Changing a nanobody against a bacterial SDR family oxidoreductase

Our target is a bacterial NAD(P)-dependent oxidoreductase of the SDR family, possibly one domain of it, with this sequence: MFTSIAGRAVVVTGGSRGIGKGIAAVFACNGARVLITGRSEQDLAATAEELGVSYLAADVASKADCQLVAGCAADRLGGIDVLCANAGIFPDTRLADITEEDIDHVLGTNLKVTILSVQACLPLLARSGRGRVILTSSITGPITGYPGWTHYGASKAGQLGFMLPESPEAVS

Our binder is a nanobody of 116 residues, which starts as: EVQLVESGGGLVQAGGSLRLSCAASGSISSISSMGWYRQAPGKQRVVVASITDDGSTHYSNSVKGRFTISRDNAKNTVYLQMNSLKPEDTAVYYCWLYDDYGDNYWGQGTQVTVSS

The two are predicted to dock like this:
Amino acid sequence: MFTSIAGRAVVVTGGSRGIGKGIAAVFACNGARVLITGRSEQDLAATAEELGVSYLAADVASKADCQLVAGCAADRLGGIDVLCANAGIFPDTRLADITEEDIDHVLGTNLKVTILSVQACLPLLARSGRGRVILTSSITGPITGYPGWTHYGASKAGQLGFMLPESPEAVS
Amino acid sequence: EVQLVESGGGLVQAGGSLRLSCAASGSISSISSMGWYRQAPGKQRVVVASITDDGSTHYSNSVKGRFTISRDNAKNTVYLQMNSLKPEDTAVYYCWLYDDYGDNYWGQGTQVTVSS
Repeated sequence: MFTSIAGRAVVVTGGSRGIGKGIAAVFACNGARVLITGRSEQDLAATAEELGVSYLAADVASKADCQLVAGCAADRLGGIDVLCANAGIFPDTRLADITEEDIDHVLGTNLKVTILSVQACLPLLARSGRGRVILTSSITGPITGYPGWTHYGASKAGQLGFMLPESPEAVS
Repeated sequence: EVQLVESGGGLVQAGGSLRLSCAASGSISSISSMGWYRQAPGKQRVVVASITDDGSTHYSNSVKGRFTISRDNAKNTVYLQMNSLKPEDTAVYYCWLYDDYGDNYWGQGTQVTVSS
């Protein structure tokens, strides 16, 4: 609320539907320049038209695709100030019924897409001088009390922001 | 700092082949990935293929099995071998490079037209 987001360059992975679309809508409504990504060009195009944002069809389980997302953001948005690492899968199984294999699959997939997205965007976030990472994949699943990669990813972006001349969000 | 020079586009009949080349010059030791986008009329640019510095490759589903990306590290050149071309492969093909410092570089694009 106290920090203007107008003109900030924002990337939202998994931004065509659900929580990612909601995040993209809030940023766009407040004057940010937004790029959404996902695997379905049709869903992305529809959401991008609705919200007045840019889109790129990409598979963020691919390192090179994450780098293409970062490059696209640099070209279309002028850089990256915020990465919302939202892409992931969500189990549709009740918590009591989730198998160990289901847990490993969800955590492995969501961890991979989060790490690769942050890794690819990190140089641009650092160059921003006010770069910030928002992680939603571990919070939005039915597995409550899994704080690891959300805190870990935020810790990594914070360490990089600490190494820059200016703190992330507090600088504009 | 890094410049990309592309070649190999043109007109080809369906079922034919083309080979695109893109040579990078400048600070090559910092290259993380190279690859190819394409942009068909009225569409956004989409990834076609990419290759990382460790040799890992990725292909879009529409070209998998028909296209092969390769890289000559001694020449800092990326290639796209395009076989079994279809009219839907018609697009402007852009060479792309991403370095370890977060900078990306683009070629000027080369037209590939596949006639039926």

The site is a mostly helical surface around target Gln67, Leu68, Ala70 and Gly71, extending to Ala120 and Arg127. The nanobody meets it with its framework and its three binding loops, CDR1 to CDR3. Numbering runs sequentially along each chain, without an antibody scheme. Every structure and every change in binding here is computed, and none is measured. Each variant is made from, and compared with, the best design so far, the incumbent.

We begin in CDR3 with p.Asp103Asn, where the aspartate forms a salt bridge with target Arg127. The variant is predicted to bind better and becomes the incumbent. Asn103 hydrogen-bonds to the same arginine, so a neutral partner seems sufficient, perhaps because it sheds water more easily.

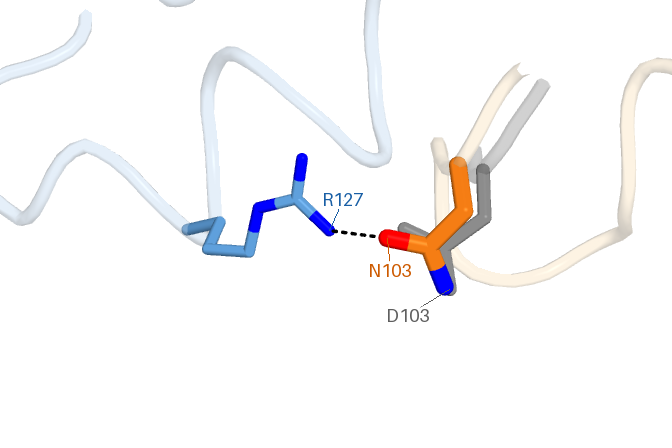
The change p.Asp103Asn beside target Arg127, with the old side chain gray, the new one orange and the target blue. In every panel, a dashed line is a polar contact in that particular model; a bond that most other predictions lack is treated as absent in the text.

Next is p.Tyr98Asp. This CDR3 tyrosine lies against target Gln67, Ala70 and Gly71 and hydrogen-bonds to the backbone of Ala120. Predicted binding is sharply reduced. No reliable pose emerges, but a short, charged side chain is probably a poor cover for this largely nonpolar patch.

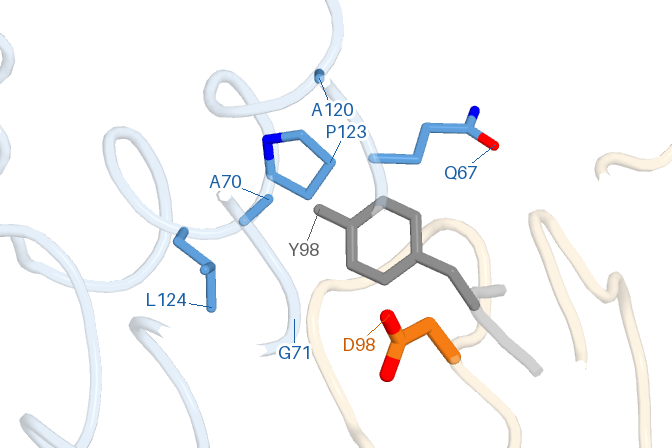
The change p.Tyr98Asp with target Gln67, Ala70, Gly71 and Ala120.

In CDR2, p.Asp54Tyr replaces an aspartate that only grazes target Lys63. The change is expected to hurt. The tyrosine also just brushes the lysine, while binder Trp106 gains contact with target Gly71. Losing a negative charge near the lysine may be the cost.

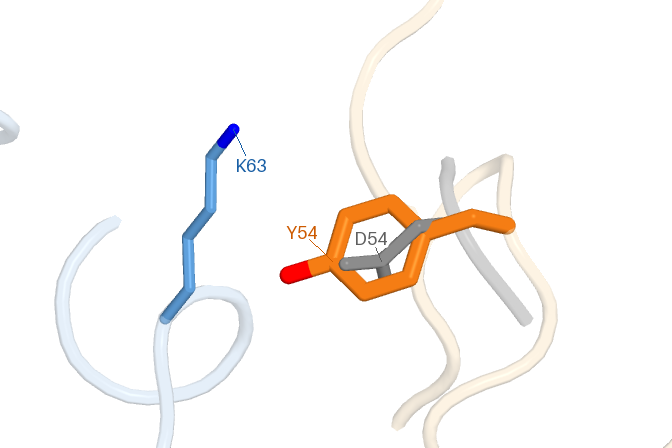
The change p.Asp54Tyr near target Lys63, with the old binder laid onto the new pose.

With p.Asp54Ala, the same aspartate at the fringe of target Lys63 gives way to something small. This variant is predicted to bind worse. Ala54 makes no lasting contact, and binder Thr52 leaves target Ala64. Since large and small replacements both fall short, the charge probably matters.

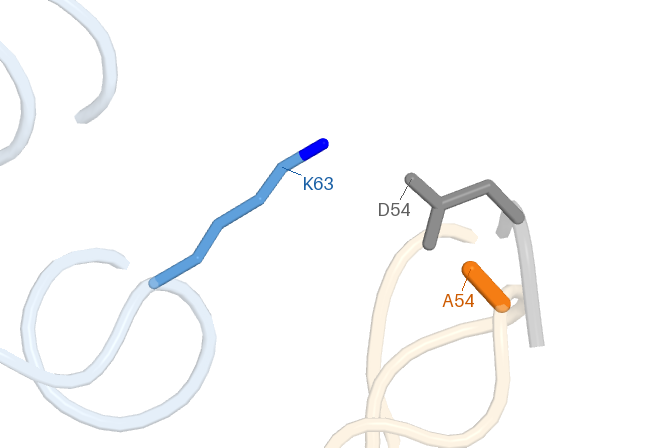
The change p.Asp54Ala near target Lys63.

Now to CDR1 and p.Ser32Thr. In the incumbent, this serine hardly reaches target Gln67. Predicted binding is improved, and we carry the change forward. Thr32 hydrogen-bonds to Gln67, and binder Ser56 gains a hydrogen bond to the backbone of target Ala64, although binder Gln44 and Trp96 lose their packing against target Tyr55 and Gln67, respectively. The added methyl may help orient the hydroxyl.

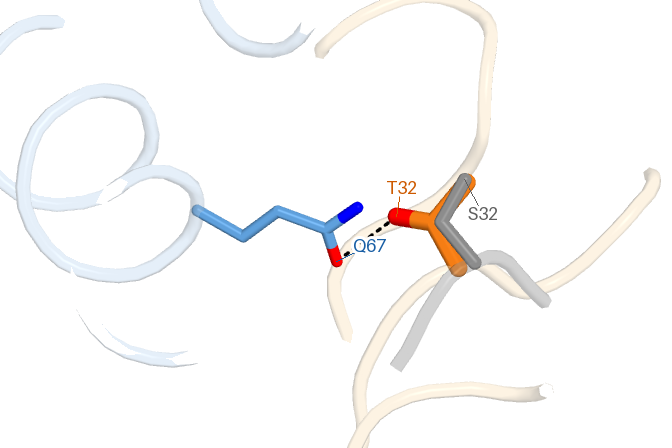
The change p.Ser32Thr beside target Gln67.

The change p.Thr52Leu alters a CDR2 threonine resting against target Lys63 and Ala64. The variant is predicted to bind far worse. Leucine touches the same residues, but the pose shifts. Despite new contacts elsewhere, binder Asp53 and Asp54 lose the salt bridges they make to Lys63 in the incumbent, and Ser56 loses its hydrogen bond. The larger side chain probably pushes the loop out of place.

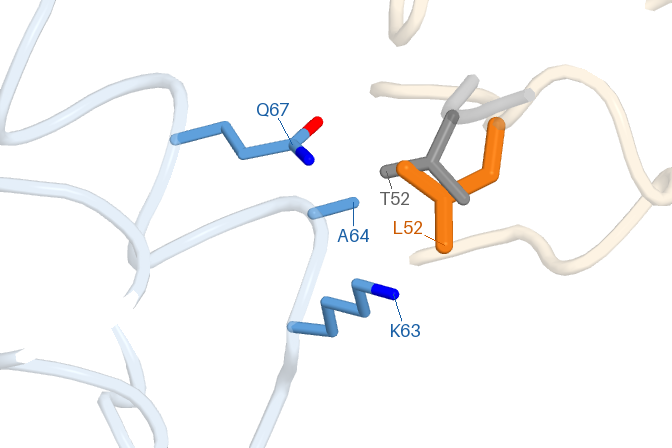
The change p.Thr52Leu with target Lys63, Ala64 and Gln67.

Further along CDR2 comes p.His58Asn. The histidine hydrogen-bonds to target Asp65 and sits against both Asp65 and Leu68. Predicted binding is greatly reduced. Asparagine holds on to Asp65 but misses Leu68, and the binder's Asp53 salt bridge and Ser56 hydrogen bond disappear, though some packing appears elsewhere. The ring seems to supply a fit that the hydrogen bond alone cannot.

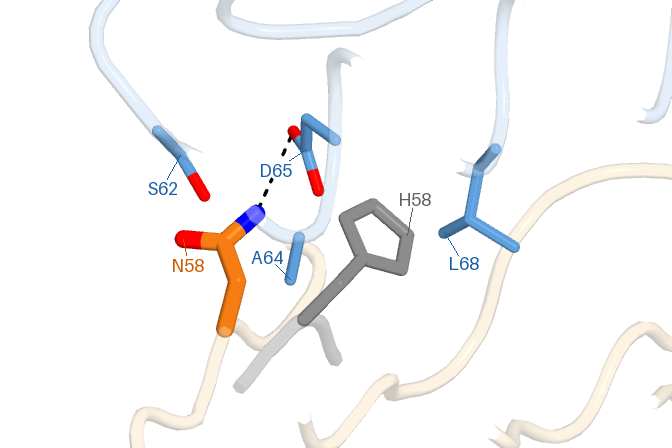
The change p.His58Asn with target Ser62, Ala64, Asp65 and Leu68.

What about p.Ser56Thr, at the serine bonded to the backbone of target Ala64? It is expected to hurt badly. Thr56 finds no stable contact, the salt bridges to target Lys63 go, and binder His58 trades target Leu68 for Ser62. An extra methyl apparently crowds this part of the loop.

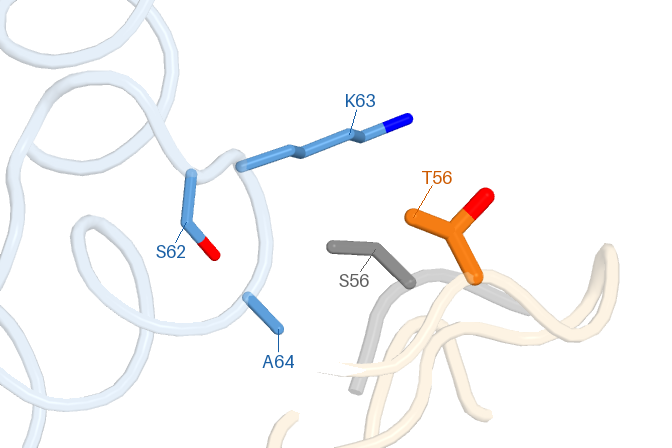
The change p.Ser56Thr with target Ser62, Lys63 and Ala64.

Back in CDR3, p.Tyr98Pro replaces the ring covering target Ala70 and Gly71. The variant is predicted to bind much worse. It cannot be placed on the target with confidence. Proline removes the aromatic surface and may also distort the backbone.

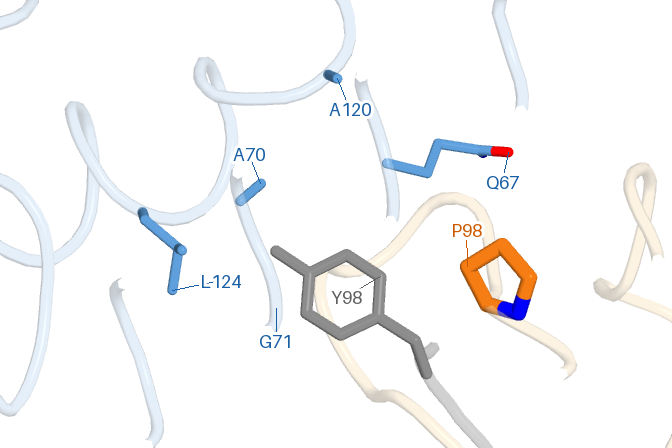
The change p.Tyr98Pro with target Gln67, Ala70, Gly71, Ala120 and Leu124.

The change p.Thr57Asn involves a CDR2 threonine that only skims target Ser62, Ala64 and Asp65. Predicted binding is reduced. Asparagine still skims Ala64 and Asp65, and such faint contacts do not explain the result.

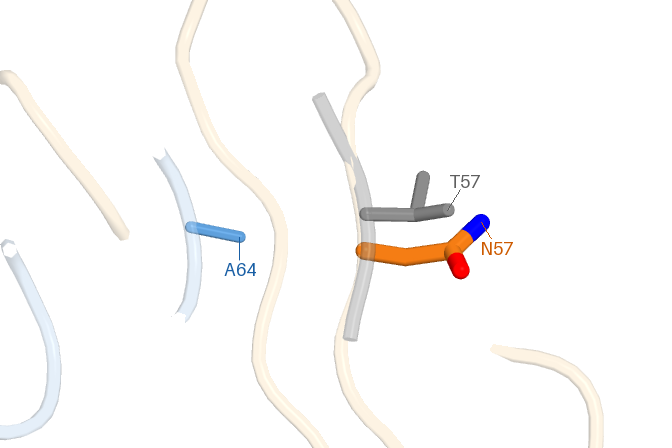
The change p.Thr57Asn near target Ala64.

With p.Tyr98Phe we return to the tyrosine over target Ala70 and Gly71. The variant is predicted to bind better and takes over as incumbent. Phenylalanine covers the same residues. Taken with aspartate and proline, this suggests that the flat ring is what suits these small helix residues, while the hydroxyl may be costly to bury.

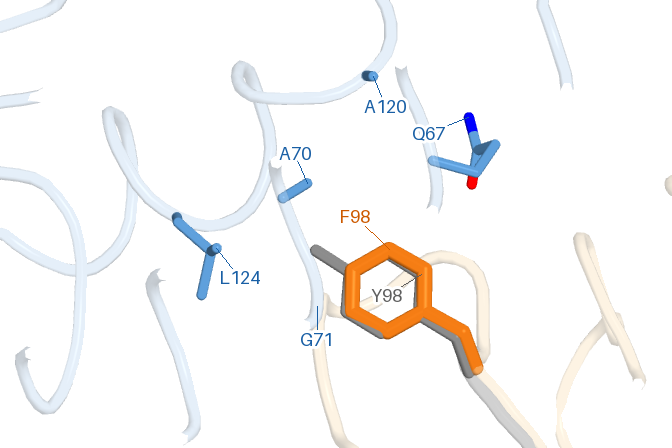
The change p.Tyr98Phe with target Gln67, Ala70, Gly71, Ala120 and Leu124.

In CDR1, p.Ser33Ala alters a serine that leans on target Gln67. Predicted binding is essentially unchanged, so the incumbent keeps serine. Alanine makes the same contact, suggesting that the hydroxyl adds little.

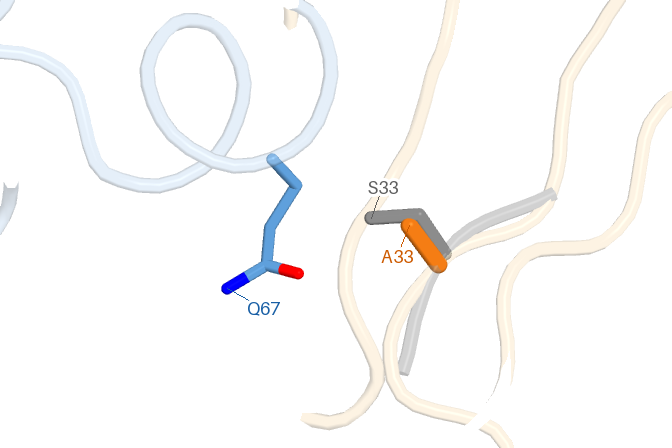
The change p.Ser33Ala beside target Gln67.

Then p.Ser33Met gives that same neighbor of target Gln67 a long, flexible side chain. The change is expected to hurt considerably. Methionine reaches target Ala64 and Leu68 as well as Gln67, but binder Thr32 loses its hydrogen bond, and binder Ser50 and Thr52 part from target Leu68 and Lys63, respectively. The added bulk seems to gain its contacts at its neighbors' expense.

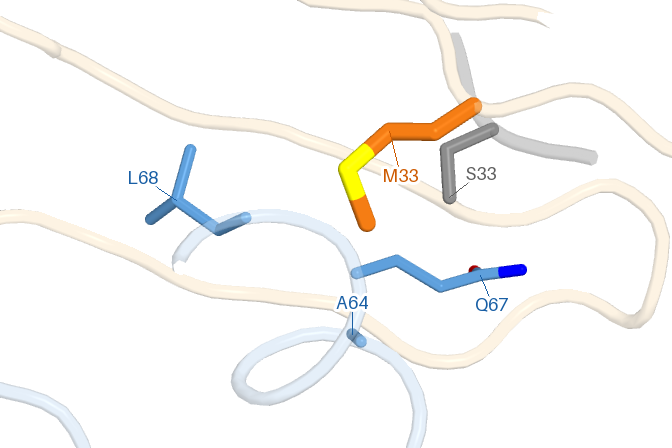
The change p.Ser33Met with target Ala64, Gln67 and Leu68.

In CDR3, p.Asp100Val replaces an aspartate in only glancing contact with target Pro123. Predicted binding stays about the same, and the change is not kept. Valine is just as peripheral, which probably explains why such different chemistry matters so little.

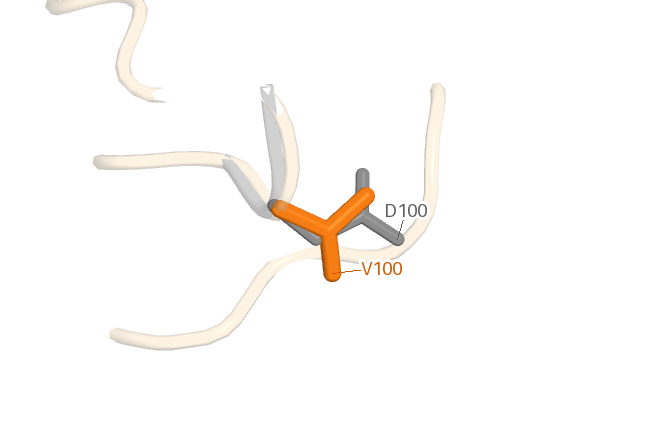
The change p.Asp100Val, with no target residue close enough to be drawn.

Next door is p.Tyr101Asp, at a tyrosine whose backbone hydrogen-bonds to target Arg127. The variant is predicted to bind far worse. That bond survives, while the one from binder Thr32 to target Gln67 is lost. The local contacts offer no explanation, though losing the ring or adding a charge may unsettle the loop.

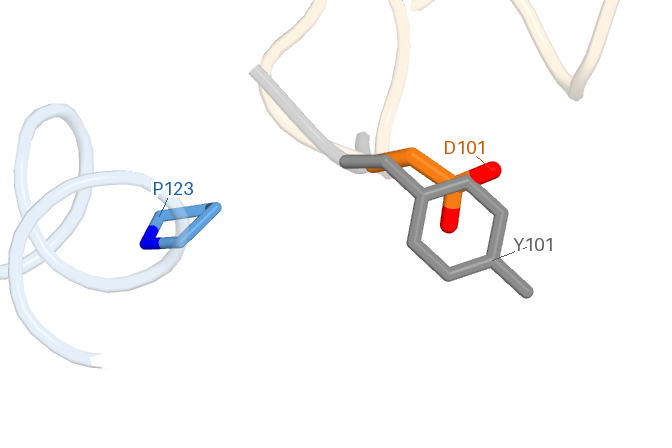
The change p.Tyr101Asp near target Pro123.

The change p.Ser33Ile puts a branched side chain where serine meets target Gln67. Predicted binding is strongly reduced. Isoleucine touches target Ala64 and Gln67, but binder Thr32 loses its hydrogen bond and Ser50 its contact with target Leu68. With alanine tolerated and methionine not, size looks like the limit.

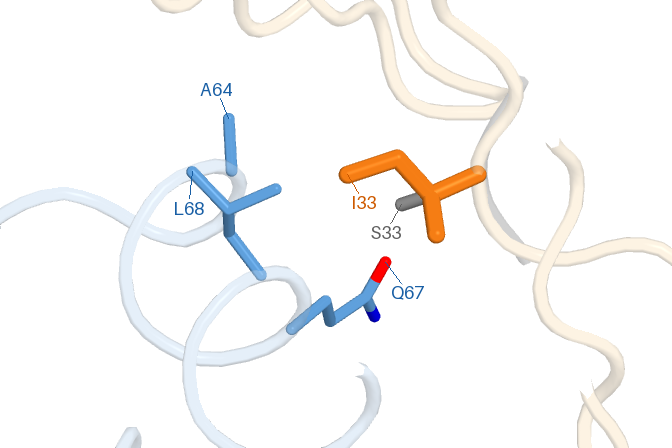
The change p.Ser33Ile with target Ala64, Gln67 and Leu68.

Now consider p.Asn104Thr in CDR3. The asparagine nestles against target Gly71 and hydrogen-bonds to its backbone. The change is expected to hurt greatly. Threonine keeps the packing without the bond, and the pose moves. Binder Arg45 gains a salt bridge to target Asp75, among other new contacts, but those to target Lys63 break. Threonine is probably too short to replace the amide.

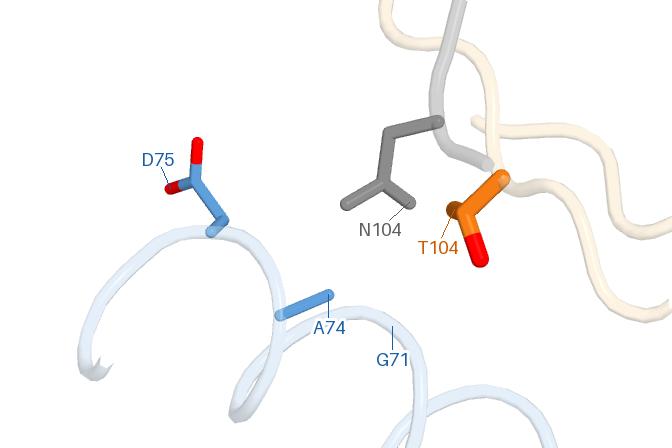
The change p.Asn104Thr with target Gly71, Ala74 and Asp75.

The best design overall is p.Ser32Thr/p.Tyr98Phe/p.Asp103Asn. Its interface is modelled with confidence, and it is predicted to bind far better than the start. Its sequence is: EVQLVESGGGLVQAGGSLRLSCAASGSISSITSMGWYRQAPGKQRVVVASITDDGSTHYSNSVKGRFTISRDNAKNTVYLQMNSLKPEDTAVYYCWLFDDYGNNYWGQGTQVTVSS

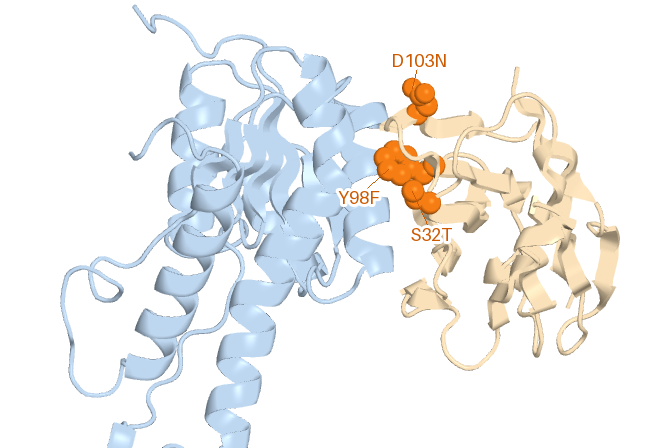
The final complex, with the target pale blue, the binder pale orange and the side chains that differ from the start as orange spheres.

So what does this target want? The predictions favor an aromatic ring at binder position 98, with phenylalanine the best tried, over target Ala70 and Gly71. Around it they favor neutral hydrogen-bonding side chains: Thr32 for target Gln67, Asn103 for target Arg127, and Asn104 for the backbone of target Gly71.

In CDR2 they favor Asp53 and Asp54 facing target Lys63, compact Thr52 and Ser56 against target Ala64, and His58 spanning target Asp65 and Leu68. Binder Tyr37, Val47, Ser50 and Trp96 also surround that leucine, though they, like Asp53, are never varied.

The predictions argue against bulk at binder positions 33, 52 and 56, against giving up the rings at 58, 98 and 101, and against asparagine at 57. On this surface, a new contact is not expected to help if it costs the hydrogen bonds and salt bridges around it.